User: What is the target?

Expert: It is a NIF system FeS cluster assembly NifU C-terminal domain-containing protein from Myxococcia, possibly just one domain of it. The site spans helical surfaces and a neighboring loop.

User: Here is the target: MTGDNETRRRLEAALDRLRPGLLRDGGNAELLGVGADGTVKLEMQGACATCPAQAVTLRHAVEPLLREAVPSVSAVVPVSGDPTPLDI

And here is the starting nanobody: QVQLQESGGGLVQPGGSLRLSCAASGRISGISQASWFRQAPGKEREFVAVAIRFLGRTFYADSVQGRFTVSRDDAKNTVYLQMNSLKPEDTAVYYCAINARDLSGEWRGYWGQGTQVTVSA

Structure prediction before any mutation:
């Protein structure tokens, strides 16, 4: 239960600190994984997927929180940040 | 449908101030994020400021930190950008962008048409 599992657990706990606010605003973010380069991939859902300032939110609010929990986090990126017709 | 109308741009001398407004027309029931972007001639659009409801916080680009203030009046569905101590490098078209919920309950991102701000002697 060390290494990648512990890293994922810490990232999930950090995300859970934001989740009440995200859910209140009609959105959510799901942790998809973390790459060896420290890139954390999130699936942005609902209102979070359509936000014009999504990148700023990830960079200024989400990324610092995740890096505090896991110092090796280098970036946070939305996976499929394209709101395809299937999701619209 | 929801449309955004920016106002308050214009010509101003260096060191001056302007207040931009962005009124959302149409029927919306809430705004989760309210932001401003800008695009100078020959440059890509860049982030200026955002107010994020679920965090209760505002964030600014380094280049405007301490000089610009984003705010909102939810009763009027209006977003503001107070710009103080303006510099020639602030010259750009400023765009309002919001994430808002329409009356059907769906959240969508909306962009304004832009308002020109020119800072020159």
């Amino acid at each position: 239960m060390t290494g990648d599992n512990e890293t994922r657990r810490r990232l999930e706990a950090a995300l859970d600190r934001l989740r009440p606010g995200l859910l209140r605003d009609g959105g959510n973010a799901e942790l998809l994984g973390v790459g060896a380069d420290g890139t954390v991939k999130l699936e942005m859902q609902g209102a979070c997927a359509t936000c014009p300032a999504q990148a700023v939110t990830l960079r200024h609010a989400v990324e610092p929180l995740l890096r505090e929990a896991v110092p090796s986090v280098s970036a946070v990126v939305p996976v499929s940040g394209d709101p395809t017709p299937l999701d619209i | 449908q929801v449309q955004l109308q920016e106002s308050g741009g214009g010509l101003v001398q260096p060191g001056g101030s302007l207040r931009l407004s962005c009124a959302a027309s149409g029927r919306i029931s809430g705004i989760s994020q309210a932001s401003w972007f800008r695009q100078a001639p020959g440059k890509e659009r860049e982030f200026v400021a955002v107010a994020i409801r679920f965090l209760g916080r505002t964030f600014y680009a380094d280049s405007v930190q301490g000089r610009f203030t984003v705010s909102r009046d939810d009763a009027k569905n209006t977003v503001y950008l107070q710009m103080n101590s303006l510099k020639p490098e602030d010259t750009a078209v400023y765009y309002c962008a919001i994430n808002a919920r329409d009356l059907s309950g769906e959240w969508r991102g909306y962009w304004g048409q832009g308002t020109q701000v020119t800072v020159s002697a």

How do they meet?

Expert: Numbering is sequential along each chain, with no antibody scheme. The binder's CDR2 lies against the target's helices, around Asp25 and Thr57, while CDR1, CDR3 and framework residues surround the target's Cys51, Pro52 and Ala53. All structures and binding outcomes here are computed, with no experiments behind them.

User: What does V50L in CDR2 do?

Expert: Predicted affinity is essentially unchanged. The longer side chain trades contact with the target's Ala53 for Val56, while binder Phe54 stops resting against target Asp25. The starting design remains the running best.

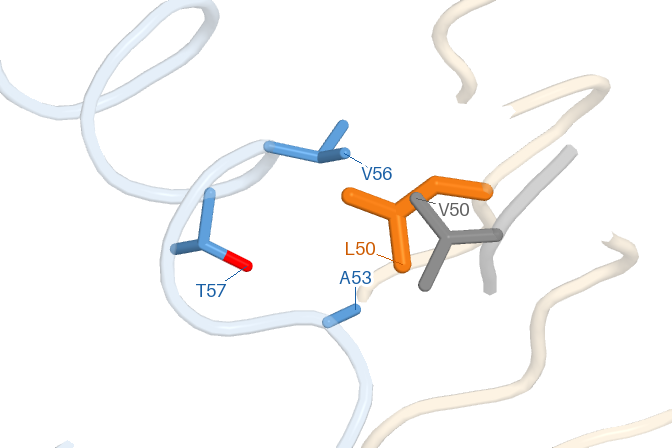
V50L near target Ala53, Val56 and Thr57, with the old side chain gray, the new one orange and target residues blue. Throughout, dashed lines are the polar contacts of just the one model drawn; the description keeps to bonds found in a majority of the models.

User: What about F54Y/L55W, also in CDR2?

Expert: This mutant is predicted to bind more weakly. Binder Phe54 originally lies against target Gly21, Leu22 and Asp25, and binder Leu55 grazes target Leu18 and Ala61. Added bulk may crowd this helical surface, but the mutant cannot be placed reliably enough to tell.

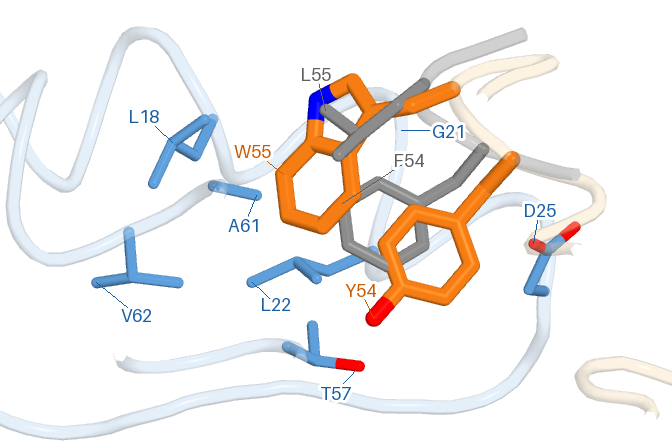
F54Y/L55W beside target Leu18, Gly21, Leu22, Asp25 and Ala61.

User: And G109I/Y110V in CDR3?

Expert: Predicted affinity falls. Both original residues only brush the target near Pro52, and the mutant's position is uncertain, so contacts do not explain the loss. Replacing a flexible glycine may alter the loop's shape.

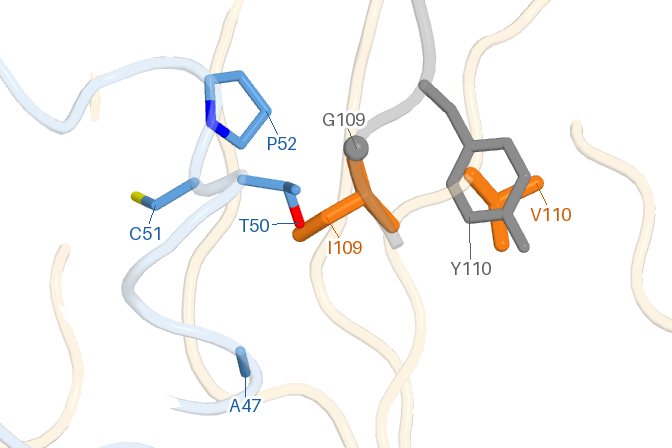
G109I/Y110V near target Thr50, Cys51 and Pro52.

User: How does Q33L in CDR1 fare?

Expert: It is a poorer predicted binder. The glutamine sits against target Cys51 and hydrogen-bonds to target Thr57. Leucine has no polar group for such a bond, which may matter, although there is no dependable model of its contacts.

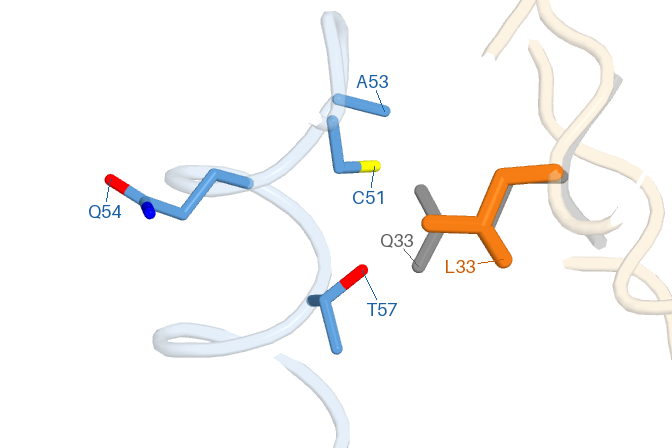
Q33L laid onto the earlier design's pose, with target Cys51, Ala53, Gln54 and Thr57.

User: What happens with Q33N/F54Y, across CDR1 and CDR2?

Expert: The pair is predicted to bind worse, with no clear docking arrangement. Asparagine keeps the amide but may be too short to reach target Thr57, while tyrosine adds a hydroxyl to the ring beside target Gly21 and Leu22. Either could be responsible.

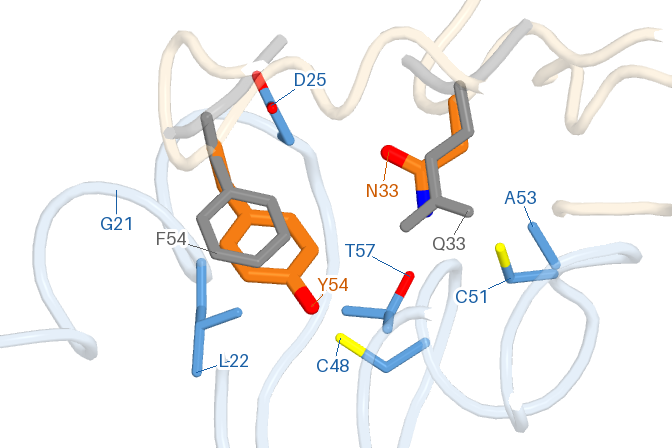
Q33N/F54Y with target Gly21, Leu22, Asp25, Cys51 and Thr57.

User: And S35Q/F54W, in the same loops?

Expert: These mutations are predicted to destabilize the complex. Binder Ser35 only skims target Ala53, whereas binder Phe54 is already close against a helix. Both replacements need more room, a possible cause that the unresolved placement leaves open.

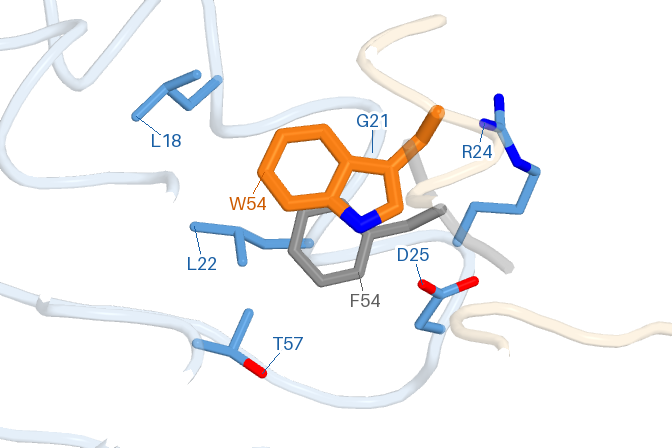
F54W among target Gly21, Leu22, Arg24 and Asp25.

User: What does I98D/N99M/R108N do in CDR3?

Expert: Predicted affinity drops. Binder Ile98 and Arg108 have little contact, but binder Asn99 hydrogen-bonds to the target's Thr50 and Ala47 backbone. Methionine cannot reproduce those amide bonds. With three mutations and no trustworthy geometry, the cause is unsettled, and the starting design is still the running best.

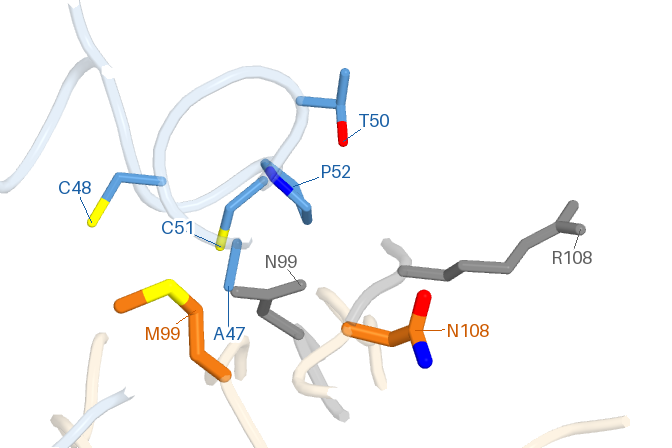
N99M/R108N near target Ala47, Thr50, Cys51 and Pro52.

User: How about R57M/F59I/N99P, spanning CDR2 and CDR3?

Expert: This mutant is predicted to bind more tightly and becomes the running best. Binder Met57 reaches target Ala61, where arginine has no lasting contact. Binder Ile59 keeps the phenylalanine's contact with target His60 and exchanges target Ala61 for Val56. Binder Pro99 gives up the asparagine's hydrogen bonds but nestles against target Ala47, Thr50 and Cys51, and binder Phe37 gains target Pro52. Nonpolar fit and a stiffer CDR3 may help, though no single mutation can take the credit.

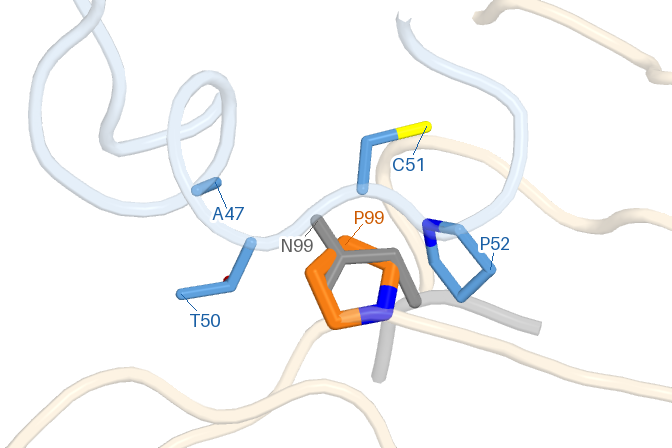
N99P with target Ala47, Thr50, Cys51 and Pro52.

User: What does S35L in CDR1 do on that background?

Expert: Predicted affinity falls sharply, and no reliable complex emerges. The serine makes only glancing contact with target Pro52 and Ala53, yet that need not mean there is space to fill. Leucine probably crowds this loop or the binder's own neighboring residues.

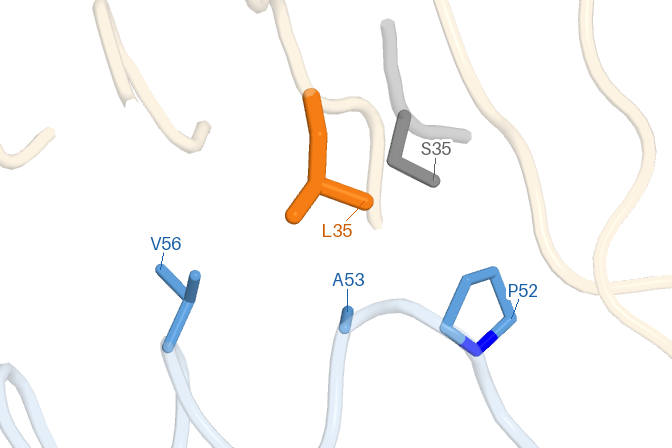
S35L beside target Pro52, Ala53 and Val56.

User: And S35I/L55F, in CDR1 and CDR2?

Expert: It is a far poorer predicted binder. Isoleucine again enlarges binder position 35, while a rigid ring replaces a leucine that lightly touches target Leu18, Ala61 and Leu65. The new contacts are uncertain. Crowding at 35 would agree with S35L, but phenylalanine may contribute.

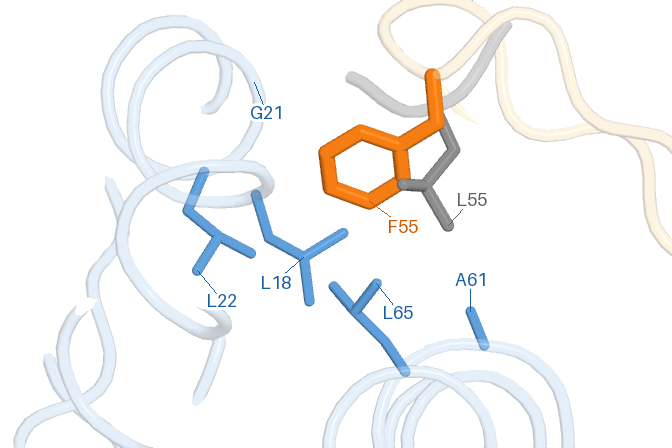
L55F near target Leu18, Leu22, Ala61 and Leu65.

User: What about V50L/L55V in CDR2?

Expert: Predicted affinity rises, making this the running best. Binder Leu50 keeps the valine's contact with target Ala53 and extends to target Val56 and Thr57. The smaller binder Val55 remains peripheral, while its neighbor Phe54 gains target Leu18 and Thr57. Since V50L alone is neutral in the starting design, the benefit may come from L55V, the pairing or the changed background.

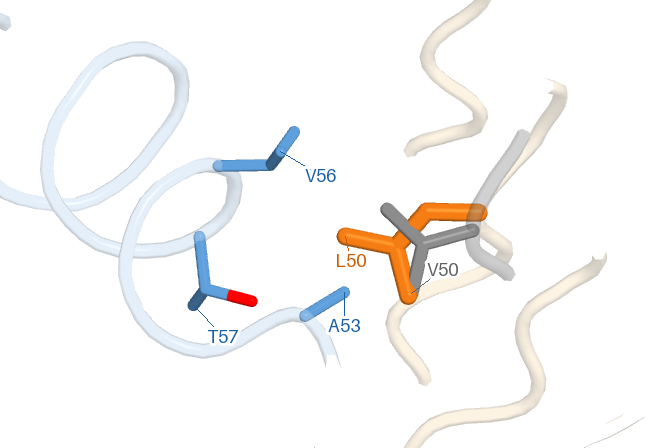
V50L with target Ala53, Val56 and Thr57.

User: How does F54W/W107F, in CDR2 and CDR3, fare?

Expert: It is predicted to bind more weakly. Binder Trp54 retains the phenylalanine's partners and adds target Asp25, and binder Phe107 meets target Gly26, Gly46, Ala47 and Thr50 just as tryptophan does. These contacts do not account for the decline, though the smaller ring at 107 may cover less surface.

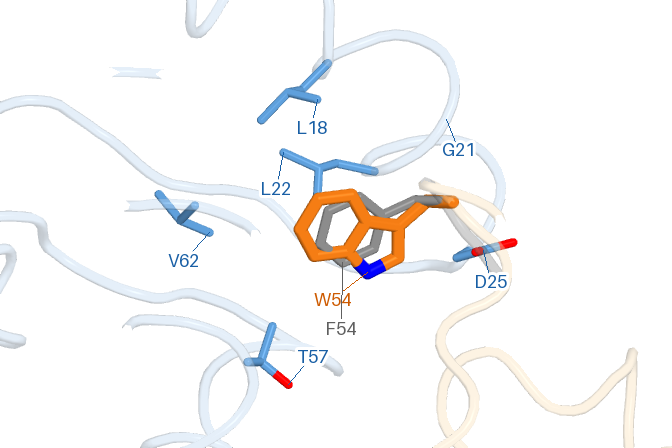
F54W among target Leu18, Gly21, Leu22, Asp25 and Thr57.

User: What happens with I52Y in CDR2?

Expert: It is predicted to stabilize the complex and is carried into the running best. Isoleucine rests against target Thr57; tyrosine keeps that contact, adds a hydrogen bond to it and reaches target Leu22. A ring tipped with a hydroxyl seems suited to this partly polar patch.

The surroundings adjust too. Binder Ser32 and the backbone of binder Arg53 gain hydrogen bonds to target Asp25. Binder Gln33 loses its bond to target Thr57 but meets target Ala47, and binder Leu50 lets go of target Val56 and Thr57.

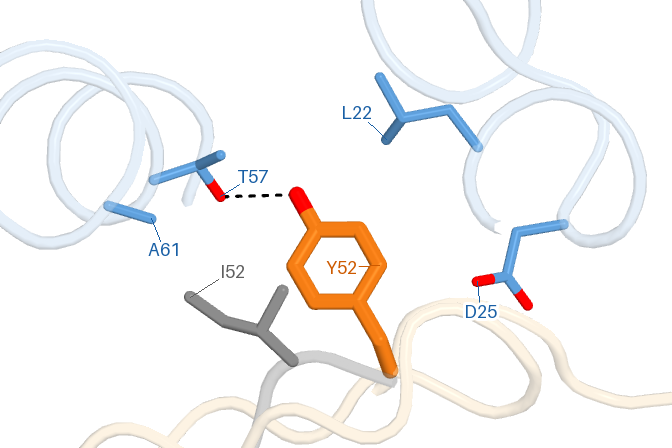
I52Y with target Leu22, Asp25, Thr57 and Ala61.

User: And P99L in CDR3?

Expert: The mutant is predicted to bind much worse and has no well-defined placement. Proline fits against target Ala47, Thr50 and Cys51 while restraining the binder's backbone. Leucine is larger and lacks that restraint, so either fit or loop shape may suffer.

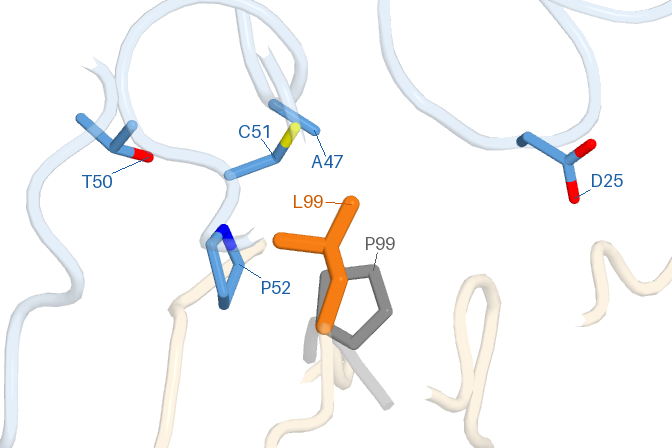
P99L near target Ala47, Thr50 and Cys51.

User: What does Q33D/L50V do, across CDR1 and CDR2?

Expert: Predicted affinity falls steeply. Binder Gln33 lies against target Ala47 and Cys51, but aspartate only grazes the cysteine. Binder Val50 still meets target Ala53, while binder Phe37 loses that contact and binder Arg53 loses its backbone bond to target Asp25. A short, negative side chain may be unwelcome near that target aspartate, although the reversion at 50 cannot be excluded.

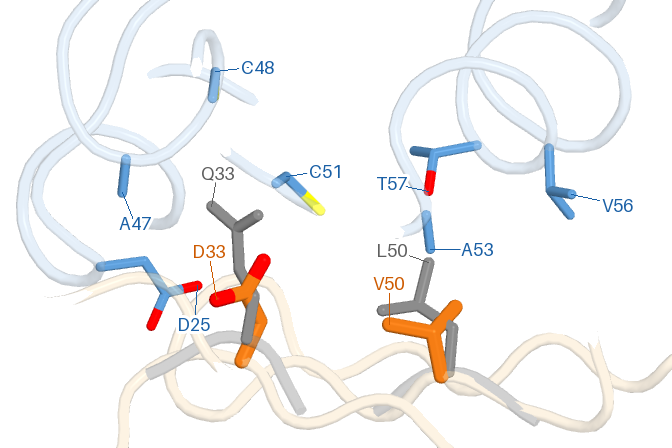
Q33D/L50V with target Asp25, Ala47, Cys51 and Ala53.

User: How about S35I/F54W, in those same loops?

Expert: This pair is predicted to bind far more weakly. Binder Trp54 preserves the phenylalanine's contacts with target Gly21, Arg24 and Asp25. Binder Ile35 presses on target Pro52 and Ala53, which serine only skims, but binder Phe37 and Leu50 both lose that alanine, and binder Pro99 loses target Cys51. The isoleucine may wedge the target loop away from its other partners.

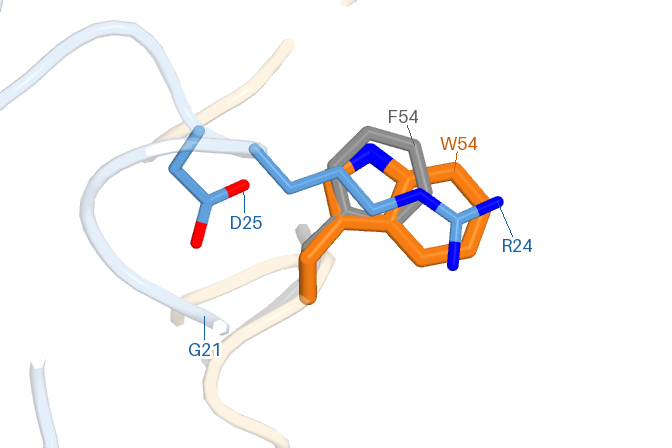
F54W beside target Gly21, Arg24 and Asp25.

User: What about Q33F in CDR1?

Expert: It is a poorer predicted binder. The ring keeps the glutamine's contacts with target Ala47 and Cys51 and adds target Asp25 and Cys48, so lost contact is not the explanation. As with Q33L, a nonpolar side chain may be a poor substitute for the amide.

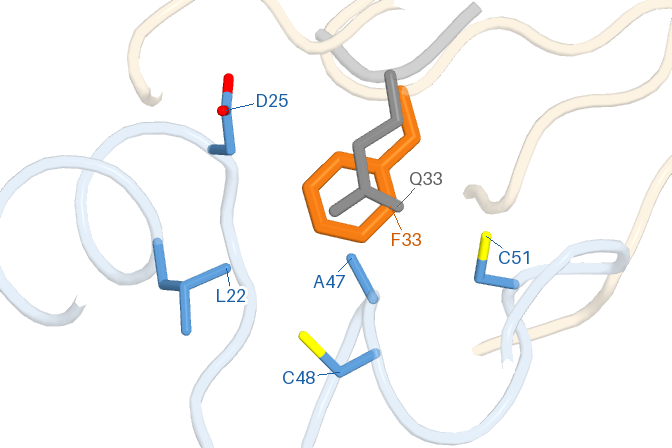
Q33F among target Asp25, Ala47, Cys48 and Cys51.

User: And V55I/A97G/P99D, in CDR2 and CDR3?

Expert: Together they are predicted to destabilize the complex greatly. Binder Ile55 keeps the valine's contacts with target Gly21, Leu22 and Asp25. Binder Gly97 lacks the methyl that rests on target Pro52, which binder Phe37 also loses. Binder Asp99 retains the proline's partners and adds a hydrogen bond to target Thr50. Buried charge or a looser CDR3 may outweigh that bond, but the effects cannot be separated.

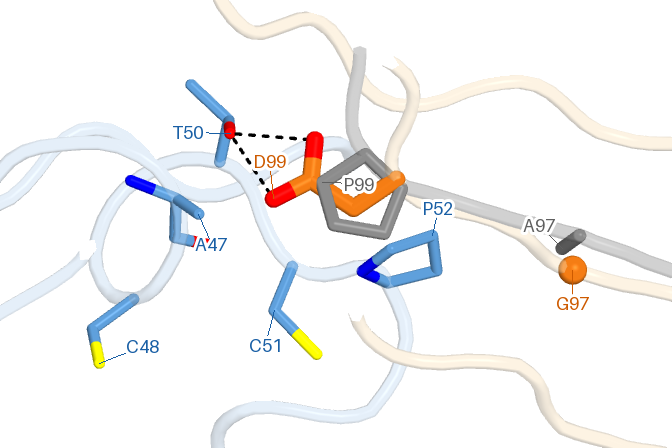
A97G/P99D near target Ala47, Thr50, Cys51 and Pro52.

User: Which design is best overall?

Expert: The one carrying V50L/I52Y/L55V/R57M/F59I/N99P. It is predicted to bind far better than the start, with moderate confidence in the modelled interface.

Its sequence is: QVQLQESGGGLVQPGGSLRLSCAASGRISGISQASWFRQAPGKEREFVALAYRFVGMTIYADSVQGRFTVSRDDAKNTVYLQMNSLKPEDTAVYYCAIPARDLSGEWRGYWGQGTQVTVSA

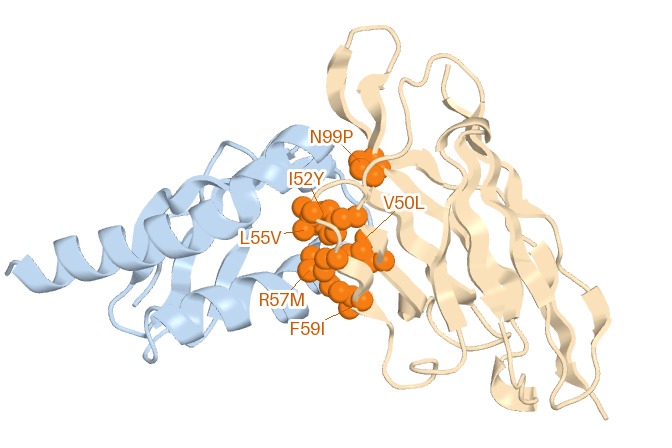
The whole complex, with the target pale blue, the binder pale orange and side chains that differ from the start as orange spheres.

User: What does this target want from a binder?

Expert: Along the helices, the predictions favor tyrosine at binder position 52, spanning target Leu22 and Thr57; it is the only gain traced to a single mutation. Binder Phe54 and Val55 cover the surface around target Gly21, and the CDR2 backbone hydrogen-bonds to target Asp25. Nonpolar binder Phe47, Leu50, Met57 and Ile59 together cover target Ala53, Val56, His60 and Ala61.

Around the target's Pro52 loop, they favor compact binder residues, Ser35, Ala97 and Pro99, framed by aromatic Phe37, Trp107 and Trp111, with a neutral, polar glutamine at 33.

They disfavor bulk at binder position 35, nonpolar replacements at 33 and leucine at 99. Larger rings at 54 and aspartate at 33 or 99 also look unfavorable, though these appear only alongside other mutations. An added contact or hydrogen bond does not by itself mean higher predicted affinity, especially when neighboring residues lose theirs.